Fitting a nanobody to an aromatic helix

How do you grip a surface that mixes exposed rings with acidic side chains? Rings offer faces to pack against, while acids and histidines need polar partners to replace the water they give up. That is the problem at this mostly helical site on S-adenosylmethionine decarboxylase proenzyme 2. The structures here are computed, and so is every shift in binding; none comes from an experiment.

Target sequence: MEYSTFGKHIIVDLWGVDFSLLDDMYFLEHHLIHAADLSGAHVLNVSTKEFDPHGVTVLVLLSESHLSIHTYPEQNFAAIDCYTCGTTVEPQIAIDYIVSILKPNEMHIRRLIRGIGEIVNTD

Starting nanobody: DVQLVESGGGLVNPGGSLRLSCAASGRTSSNGFMGWFRQAPGKEREFVVAIFGSGTTEDAVSLEGRFTISRDNAKNTVYLQINSLRPEDTAVYYCASEGGRRGTSIRSVDAYRYWGQGTLVTVSS

Here is the predicted structure of the unmutated complex.
């Protein structure tokens, strides 16, 4: 079965992450770019926003789709998702790297396959 | 605008240690990153180490942990501690401050907008 629209999508909630990491725009930007590189993805562009009084969003545009993070430092929480087309990029590698850097106390993951006629949870 | 002034360079024997200082003034950000680069004669400017606003650091793996960055926010100063100096560490050392091209590795010179004039470190052979 071969779908040109095939994609892997990983959605992750991280709890218990240090406030200072989640409010550091340059730290998050740097490490998300590296995570994408490790996954085999090619980074095209990065958009990053700091929010008042706290919080950071990083959107990494990839040839293979995207990697993103939204942080809530006051809640020690981050929402991450990585969506990649095709079969040569492994989004789990990017997620594993980010988890190793942020060191959350608690993590919730959904792994999805898209573009095959339905959305399938593969957990 | 940011002004960066390095100090502390000089002549040192192999195996010695040296601490460089970089005093920052002007429009600085306490949450910004700063870094150290070096340039040996005839070579490209290369990444040494950087510190993020959170206090986390990134260093060049090839330098084997001999170079440590620290920051004193009250004095608006970053430091570079260099240990176990070798002749190949001879270079002009530059302090740099963020504000360069976004979406670029902190290891790249392109990530940094403001640069000091450099301080020379010479390790005798």
């Amino acid at each position: 079965m071969e779908y040109s629209t095939f994609g892997k999508h990983i959605i992750v909630d991280l709890w218990g992450v240090d406030f200072s990491l989640l409010d550091d725009m340059y730290f998050l930007e740097h490490h998300l770019i590296h995570a994408a590189d490790l996954s085999g993805a090619h980074v095209l562009n990065v958009s990053t926003k700091e929010f008042d009084p706290h919080g950071v969003t990083v959107l990494v545009l990839l040839s293979e789709s995207h990697l993103s993070i939204h942080t809530y430092p006051e809640q020690n929480f981050a929402a991450i998702d990585c969506y990649t087309c095709g079969t040569t990029v492994e989004p789990q590698i990017a997620i594993d790297y980010i988890v190793s850097i942020l060191k959350p106390n608690e993590m919730h993951i959904r792994r999805l396959i898209r573009g095959i006629g339905e959305i399938v949870n593969t957990d | 605008d940011v002004q960066l002034v390095e100090s502390g360079g000089g002549l040192v024997n192999p195996g010695g240690s040296l601490r460089l200082s970089c005093a920052a003034s002007g429009r600085t950000s306490s949450n910004g990153f700063m870094g150290w680069f070096r340039q040996a004669p005839g070579k490209e400017r290369e990444f040494v180490v950087a510190i993020f606003g959170s206090g986390t650091t990134e260093d060049a793996v090839s330098l084997e942990g001999r170079f440590t960055i620290s920051r004193d926010n009250a004095k608006n100063t970053v430091y570079l501690q260099i240990n176990s100096l070798r002749p190949e560490d001879t270079a002009v050392y530059y302090c740099a401050s963020e504000g360069g091209r976004r979406g670029t590795s902190i290891r790249s010179v392109d990530a940094y907008r403001y640069w000091g004039q450099g301080t020379l470190v010479t390790v005798s052979s």

Residues are numbered sequentially along each chain, without an antibody numbering scheme. Every mutation is in the nanobody, and each variant is made from the running best and compared with it.

Problem: S105, in CDR3, only grazes the target's H30. What does S105→T do?

Solution: Predicted binding is improved, and this variant becomes the running best. Threonine packs against the target's H30 and I33, and the nanobody's R107 now reaches H30 too. The added methyl group probably fills space along the helix that serine leaves empty.

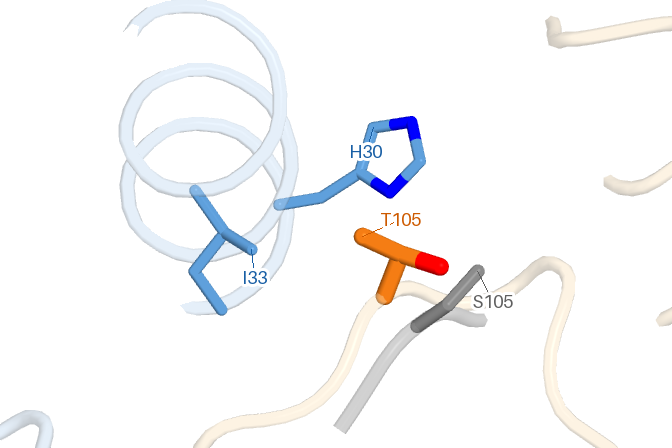
S105→T beside the target's H30 and I33, with the old side chain gray, the new one orange and target residues blue. Here and below, any dashes link polar atoms that lie close in one sampled model; the description keeps to bonds found in a majority of the models.

Problem: R102, in CDR3, lies against the target's Y26 and forms a salt bridge with its E29. Can R102→K do the same job?

Solution: The mutation is predicted to weaken binding and is dropped. Lysine keeps the positive charge but finds no lasting contact. Arginine's flat guanidinium group can rest on a ring while pairing with a carboxylate, a combination that lysine's shorter side chain apparently cannot manage here.

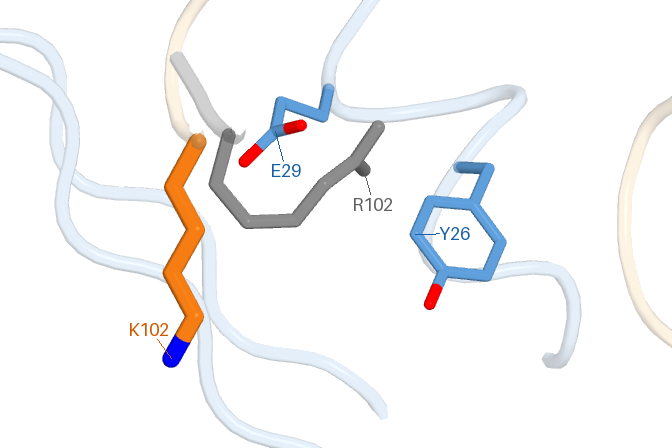
R102→K with the target's Y26 and E29.

Problem: F52, in CDR2, nestles among the target's Y26, F27 and H30. How does F52→Y fare?

Solution: Computed binding goes down, so phenylalanine stays. Tyrosine keeps the ring contacts and hydrogen-bonds to the target's H30, which the nanobody's F33 now also touches. But the nanobody's T105 loses H30, and its E58 switches to the target's H31. The hydroxyl seems to win its bond at its neighbors' expense.

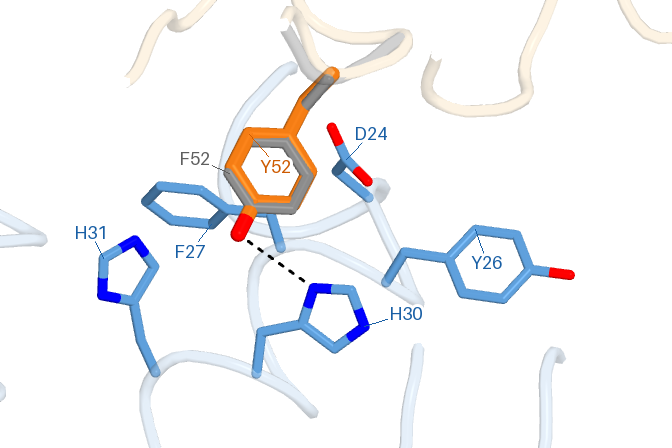
F52→Y among the target's Y26, F27, H30 and H31.

Problem: F33, in CDR1, rests on the target's Y26. What happens with F33→N?

Solution: This is expected to hurt badly, and it is not kept. Asparagine still touches Y26, but the nanobody's R102 loses both its packing on that ring and its salt bridge to the target's E29. The phenyl ring may help organize the surface around Y26, supporting interactions beyond its own.

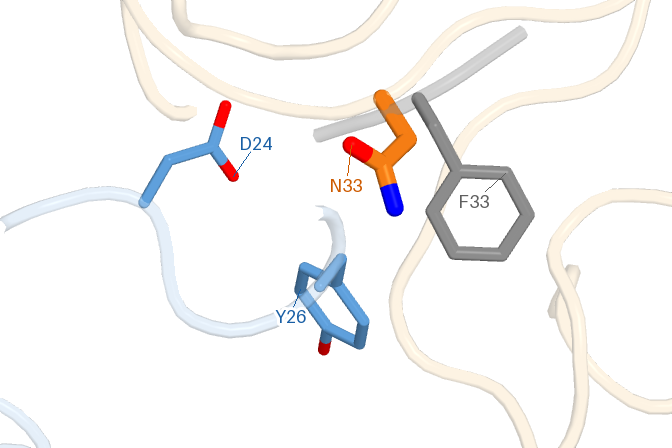
F33→N near the target's D24 and Y26.

Problem: T105 packs against the target's H30 and I33. What comes of T105→Y?

Solution: Predicted binding is reduced, so threonine remains. Tyrosine keeps H30 and trades I33 for packing and a hydrogen bond with the target's H34. Meanwhile the nanobody's E58 lets go of H30, and its R102 comes off the target's Y26. Given the results for serine and threonine, this position seems to suit a little bulk better than a whole ring.

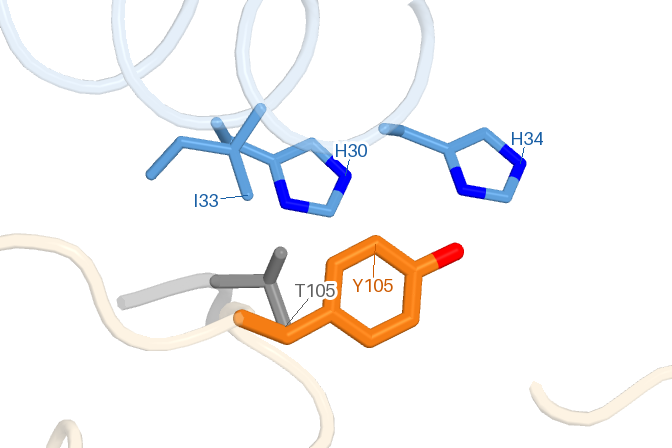
T105→Y with the target's H30, I33 and H34.

Problem: R102 spans the target's Y26 and E29. What is the effect of R102→N?

Solution: The mutation is predicted to diminish binding and is set aside. Asparagine has no stable partner on the target, and the nanobody's R107 loses the target's H30. Since charged lysine and neutral asparagine both lose contact, arginine's reach and shape probably matter along with its charge.

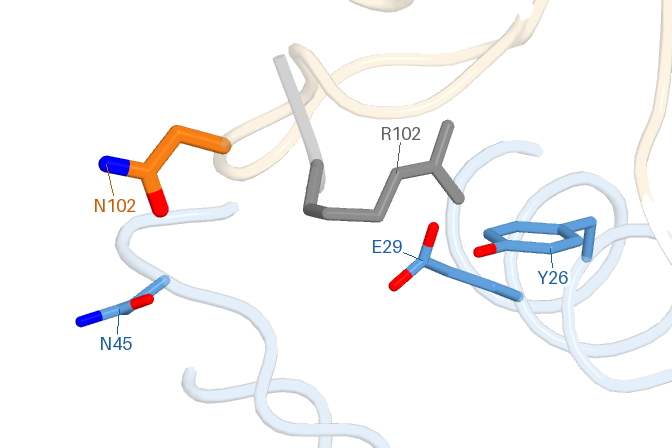
R102→N near the target's Y26 and E29.

Problem: R107, in CDR3, leans on the target's H30. How does R107→Y compare?

Solution: Computed binding goes up, giving a new running best with T105 and Y107. Tyrosine packs on both H30 and the target's H34, while the nanobody's E58 moves its packing and hydrogen bond from H30 to the target's H31. A broad ring plausibly covers these histidines better than a flexible, charged chain does.

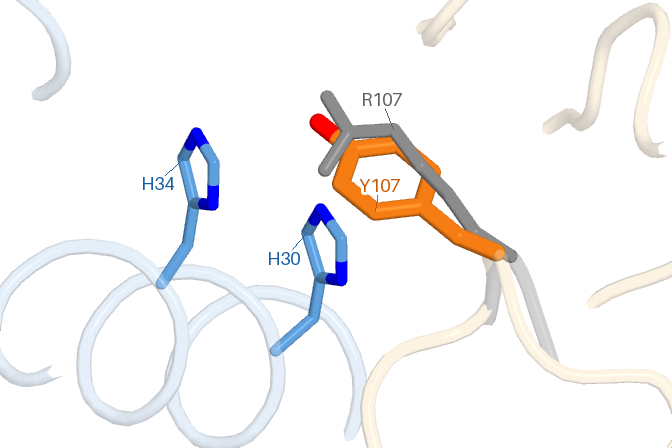
R107→Y beside the target's H30 and H34.

Problem: With Y107 in place, F52 still contacts the target's Y26, F27 and H30. What does F52→Y do in this setting?

Solution: Predicted binding is sharply reduced, and the variant is discarded. The hydrogen bond to H30 returns, as does the contact between that histidine and the nanobody's F33. The nanobody's T105, E58 and R102 lose their packing on the target's H30, H31 and M25, respectively. The hydroxyl again appears to unsettle the surrounding fit.

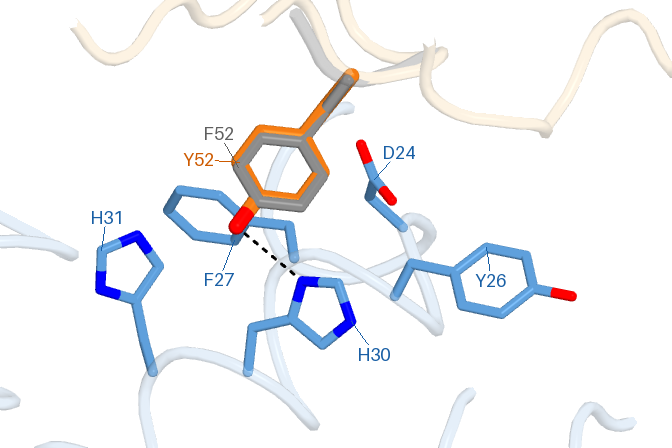
F52→Y in the Y107 design, with the target's Y26, F27, H30 and H31.

Problem: F52 meets the target's Y26, F27 and H30 ring to ring. What about the aliphatic substitution F52→I?

Solution: It is predicted to weaken binding greatly, so F52 is retained. The variant has no reliable modelled position on the target, which leaves its contacts unknown. A reasonable guess is that a shorter, branched side chain cannot replace a flat ring in this cluster, however hydrophobic it is.

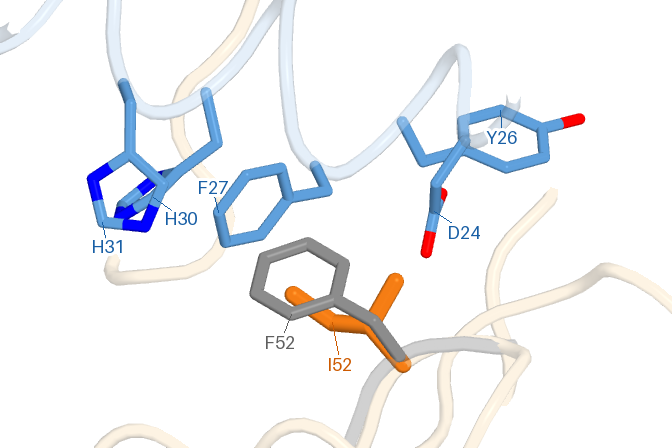
F52→I laid onto the earlier design's pose, near the target's Y26, F27 and H30.

Problem: S54, in CDR2, touches the target's S20 and D24, and hydrogen-bonds to D24 through both backbone and side chain. What follows from S54→N?

Solution: The mutation is predicted to boost binding, and N54 joins T105 and Y107 in the running best. Asparagine preserves those interactions and also packs on the target's F27. Its amide can still donate a hydrogen bond to the acid, and the extra length likely makes for a closer fit.

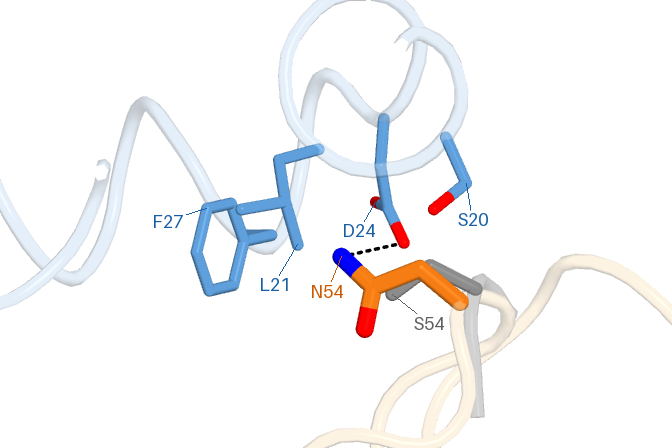
S54→N with the target's S20, D24 and F27.

Problem: G53, in CDR2, only brushes the target's D24. Does G53→A make a difference?

Solution: Predicted binding is essentially unchanged, and glycine stays. Alanine is just as loosely in touch with D24, although the nanobody's N54 picks up the target's L21. The methyl group seems to be tolerated without finding much to pack against.

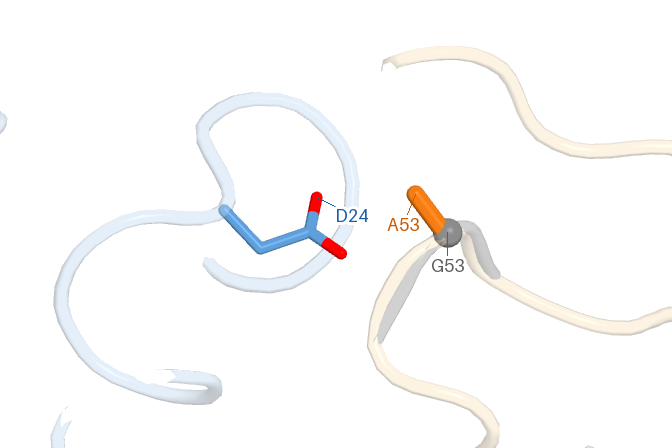
G53→A near the target's D24.

Problem: The nanobody's S30, in CDR1, has no persistent contact with the target. What does S30→K bring?

Solution: Computed binding holds about level, so the mutation is not carried forward. Lysine forms a salt bridge with the target's D23. The nanobody's N31 gains a hydrogen bond to the D23 backbone and packs on the target's D24, and its N54 touches the target's L21. These contacts do not explain the flat result, though an exposed ion pair may barely repay the cost of shedding water.

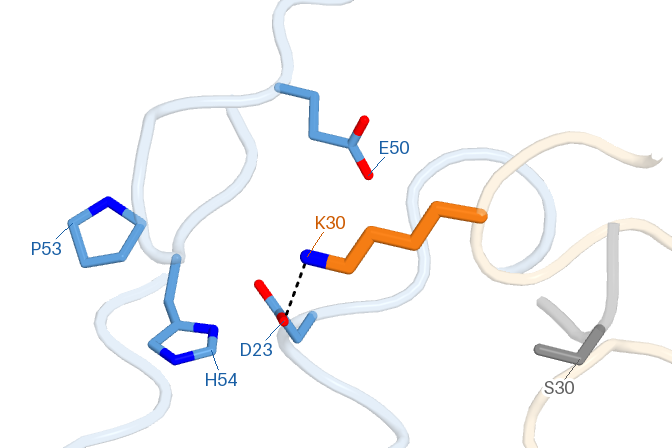
S30→K near the target's D23, with the old binder laid onto the new pose.

Problem: N54 packs on the target's S20, D24 and F27 and hydrogen-bonds to D24. How does N54→W play out?

Solution: Computed binding goes down steeply, and asparagine is kept. Tryptophan reaches the target's F19 and D23, bonding to the D23 backbone, but gives up F27 and the side-chain hydrogen bond to D24. Farther off, the nanobody's E98 gains a hydrogen bond to the target's Y26, while its G103 loses a backbone bond to the target's E29. The indole is probably too large for a spot where serine and asparagine both engage the acid.

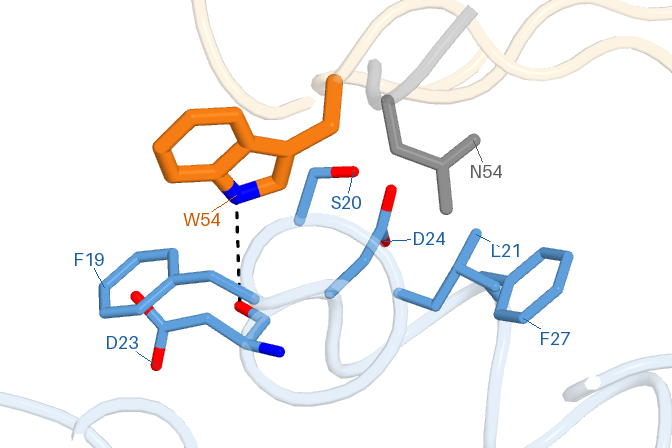
N54→W among the target's F19, S20, D23, D24 and F27.

Problem: Now alongside N54, F52 sits against the target's Y26, F27 and H30. What is the outcome of F52→Y here?

Solution: It is expected to hurt, and the running best stands. Tyrosine again hydrogen-bonds to H30, and the nanobody's F33 and N54 gain the target's H30 and L21, respectively. However, the nanobody's T105 and Y107 both lose H30, and its R102 loses the target's Y26. The loss of T105's contact recurs in every background tried, suggesting that the hydroxyl interferes with how CDR3 meets this histidine.

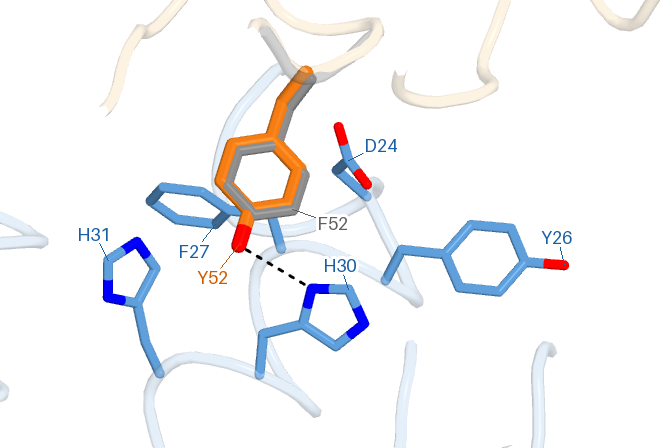
F52→Y in the N54 design, with the target's Y26, F27 and H30.

Problem: I106, in CDR3, packs on the target's H30 and hydrogen-bonds to it through the backbone. Does I106→V matter?

Solution: Predicted binding stays about the same, and isoleucine remains. Valine keeps both interactions, and the nanobody's E58 regains packing on H30. Isoleucine's extra carbon appears to contribute little.

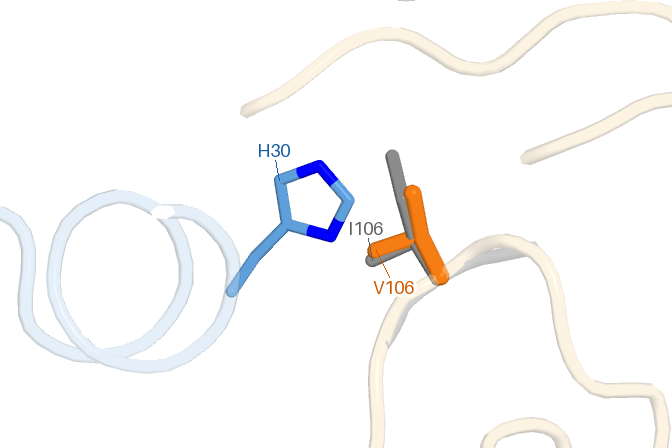
I106→V beside the target's H30.

The best design overall carries S54→N, S105→T and R107→Y. Its interface is modelled with confidence, and its predicted binding is far better than that of the starting nanobody.

Final nanobody: DVQLVESGGGLVNPGGSLRLSCAASGRTSSNGFMGWFRQAPGKEREFVVAIFGNGTTEDAVSLEGRFTISRDNAKNTVYLQINSLRPEDTAVYYCASEGGRRGTTIYSVDAYRYWGQGTLVTVSS

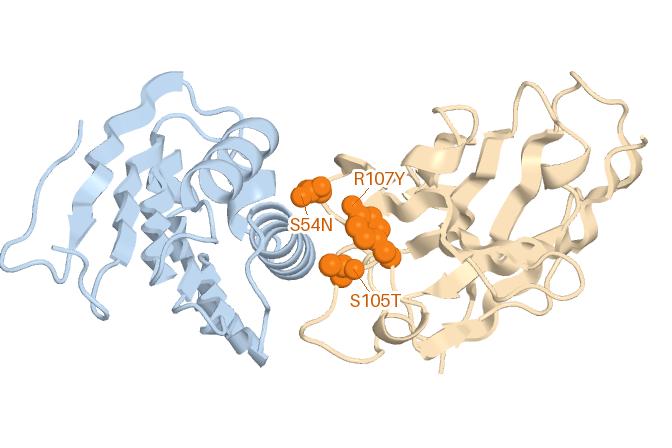
The final complex, with the target pale blue, the nanobody pale orange and the side chains that differ from the start as orange spheres.

So what does this target want? The predictions favor phenylalanine at nanobody positions 33 and 52, against the target's Y26 and its Y26, F27 and H30 cluster, respectively. They favor arginine at 102 to span the target's Y26 and E29, and a compact hydrogen-bond donor, preferably asparagine, at 54 to meet its D24 and F27. Along the target's H30, I33 and H34, they favor threonine at 105, isoleucine or valine at 106, and tyrosine at 107.

The same predictions argue against tyrosine or isoleucine at 52, asparagine at 33, lysine or asparagine at 102, tryptophan at 54 and tyrosine at 105. A new salt bridge from nanobody position 30 brings no clear predicted gain. What they reward is extending the packing while keeping the central contacts intact, more than adding a hydrogen bond or charge for its own sake.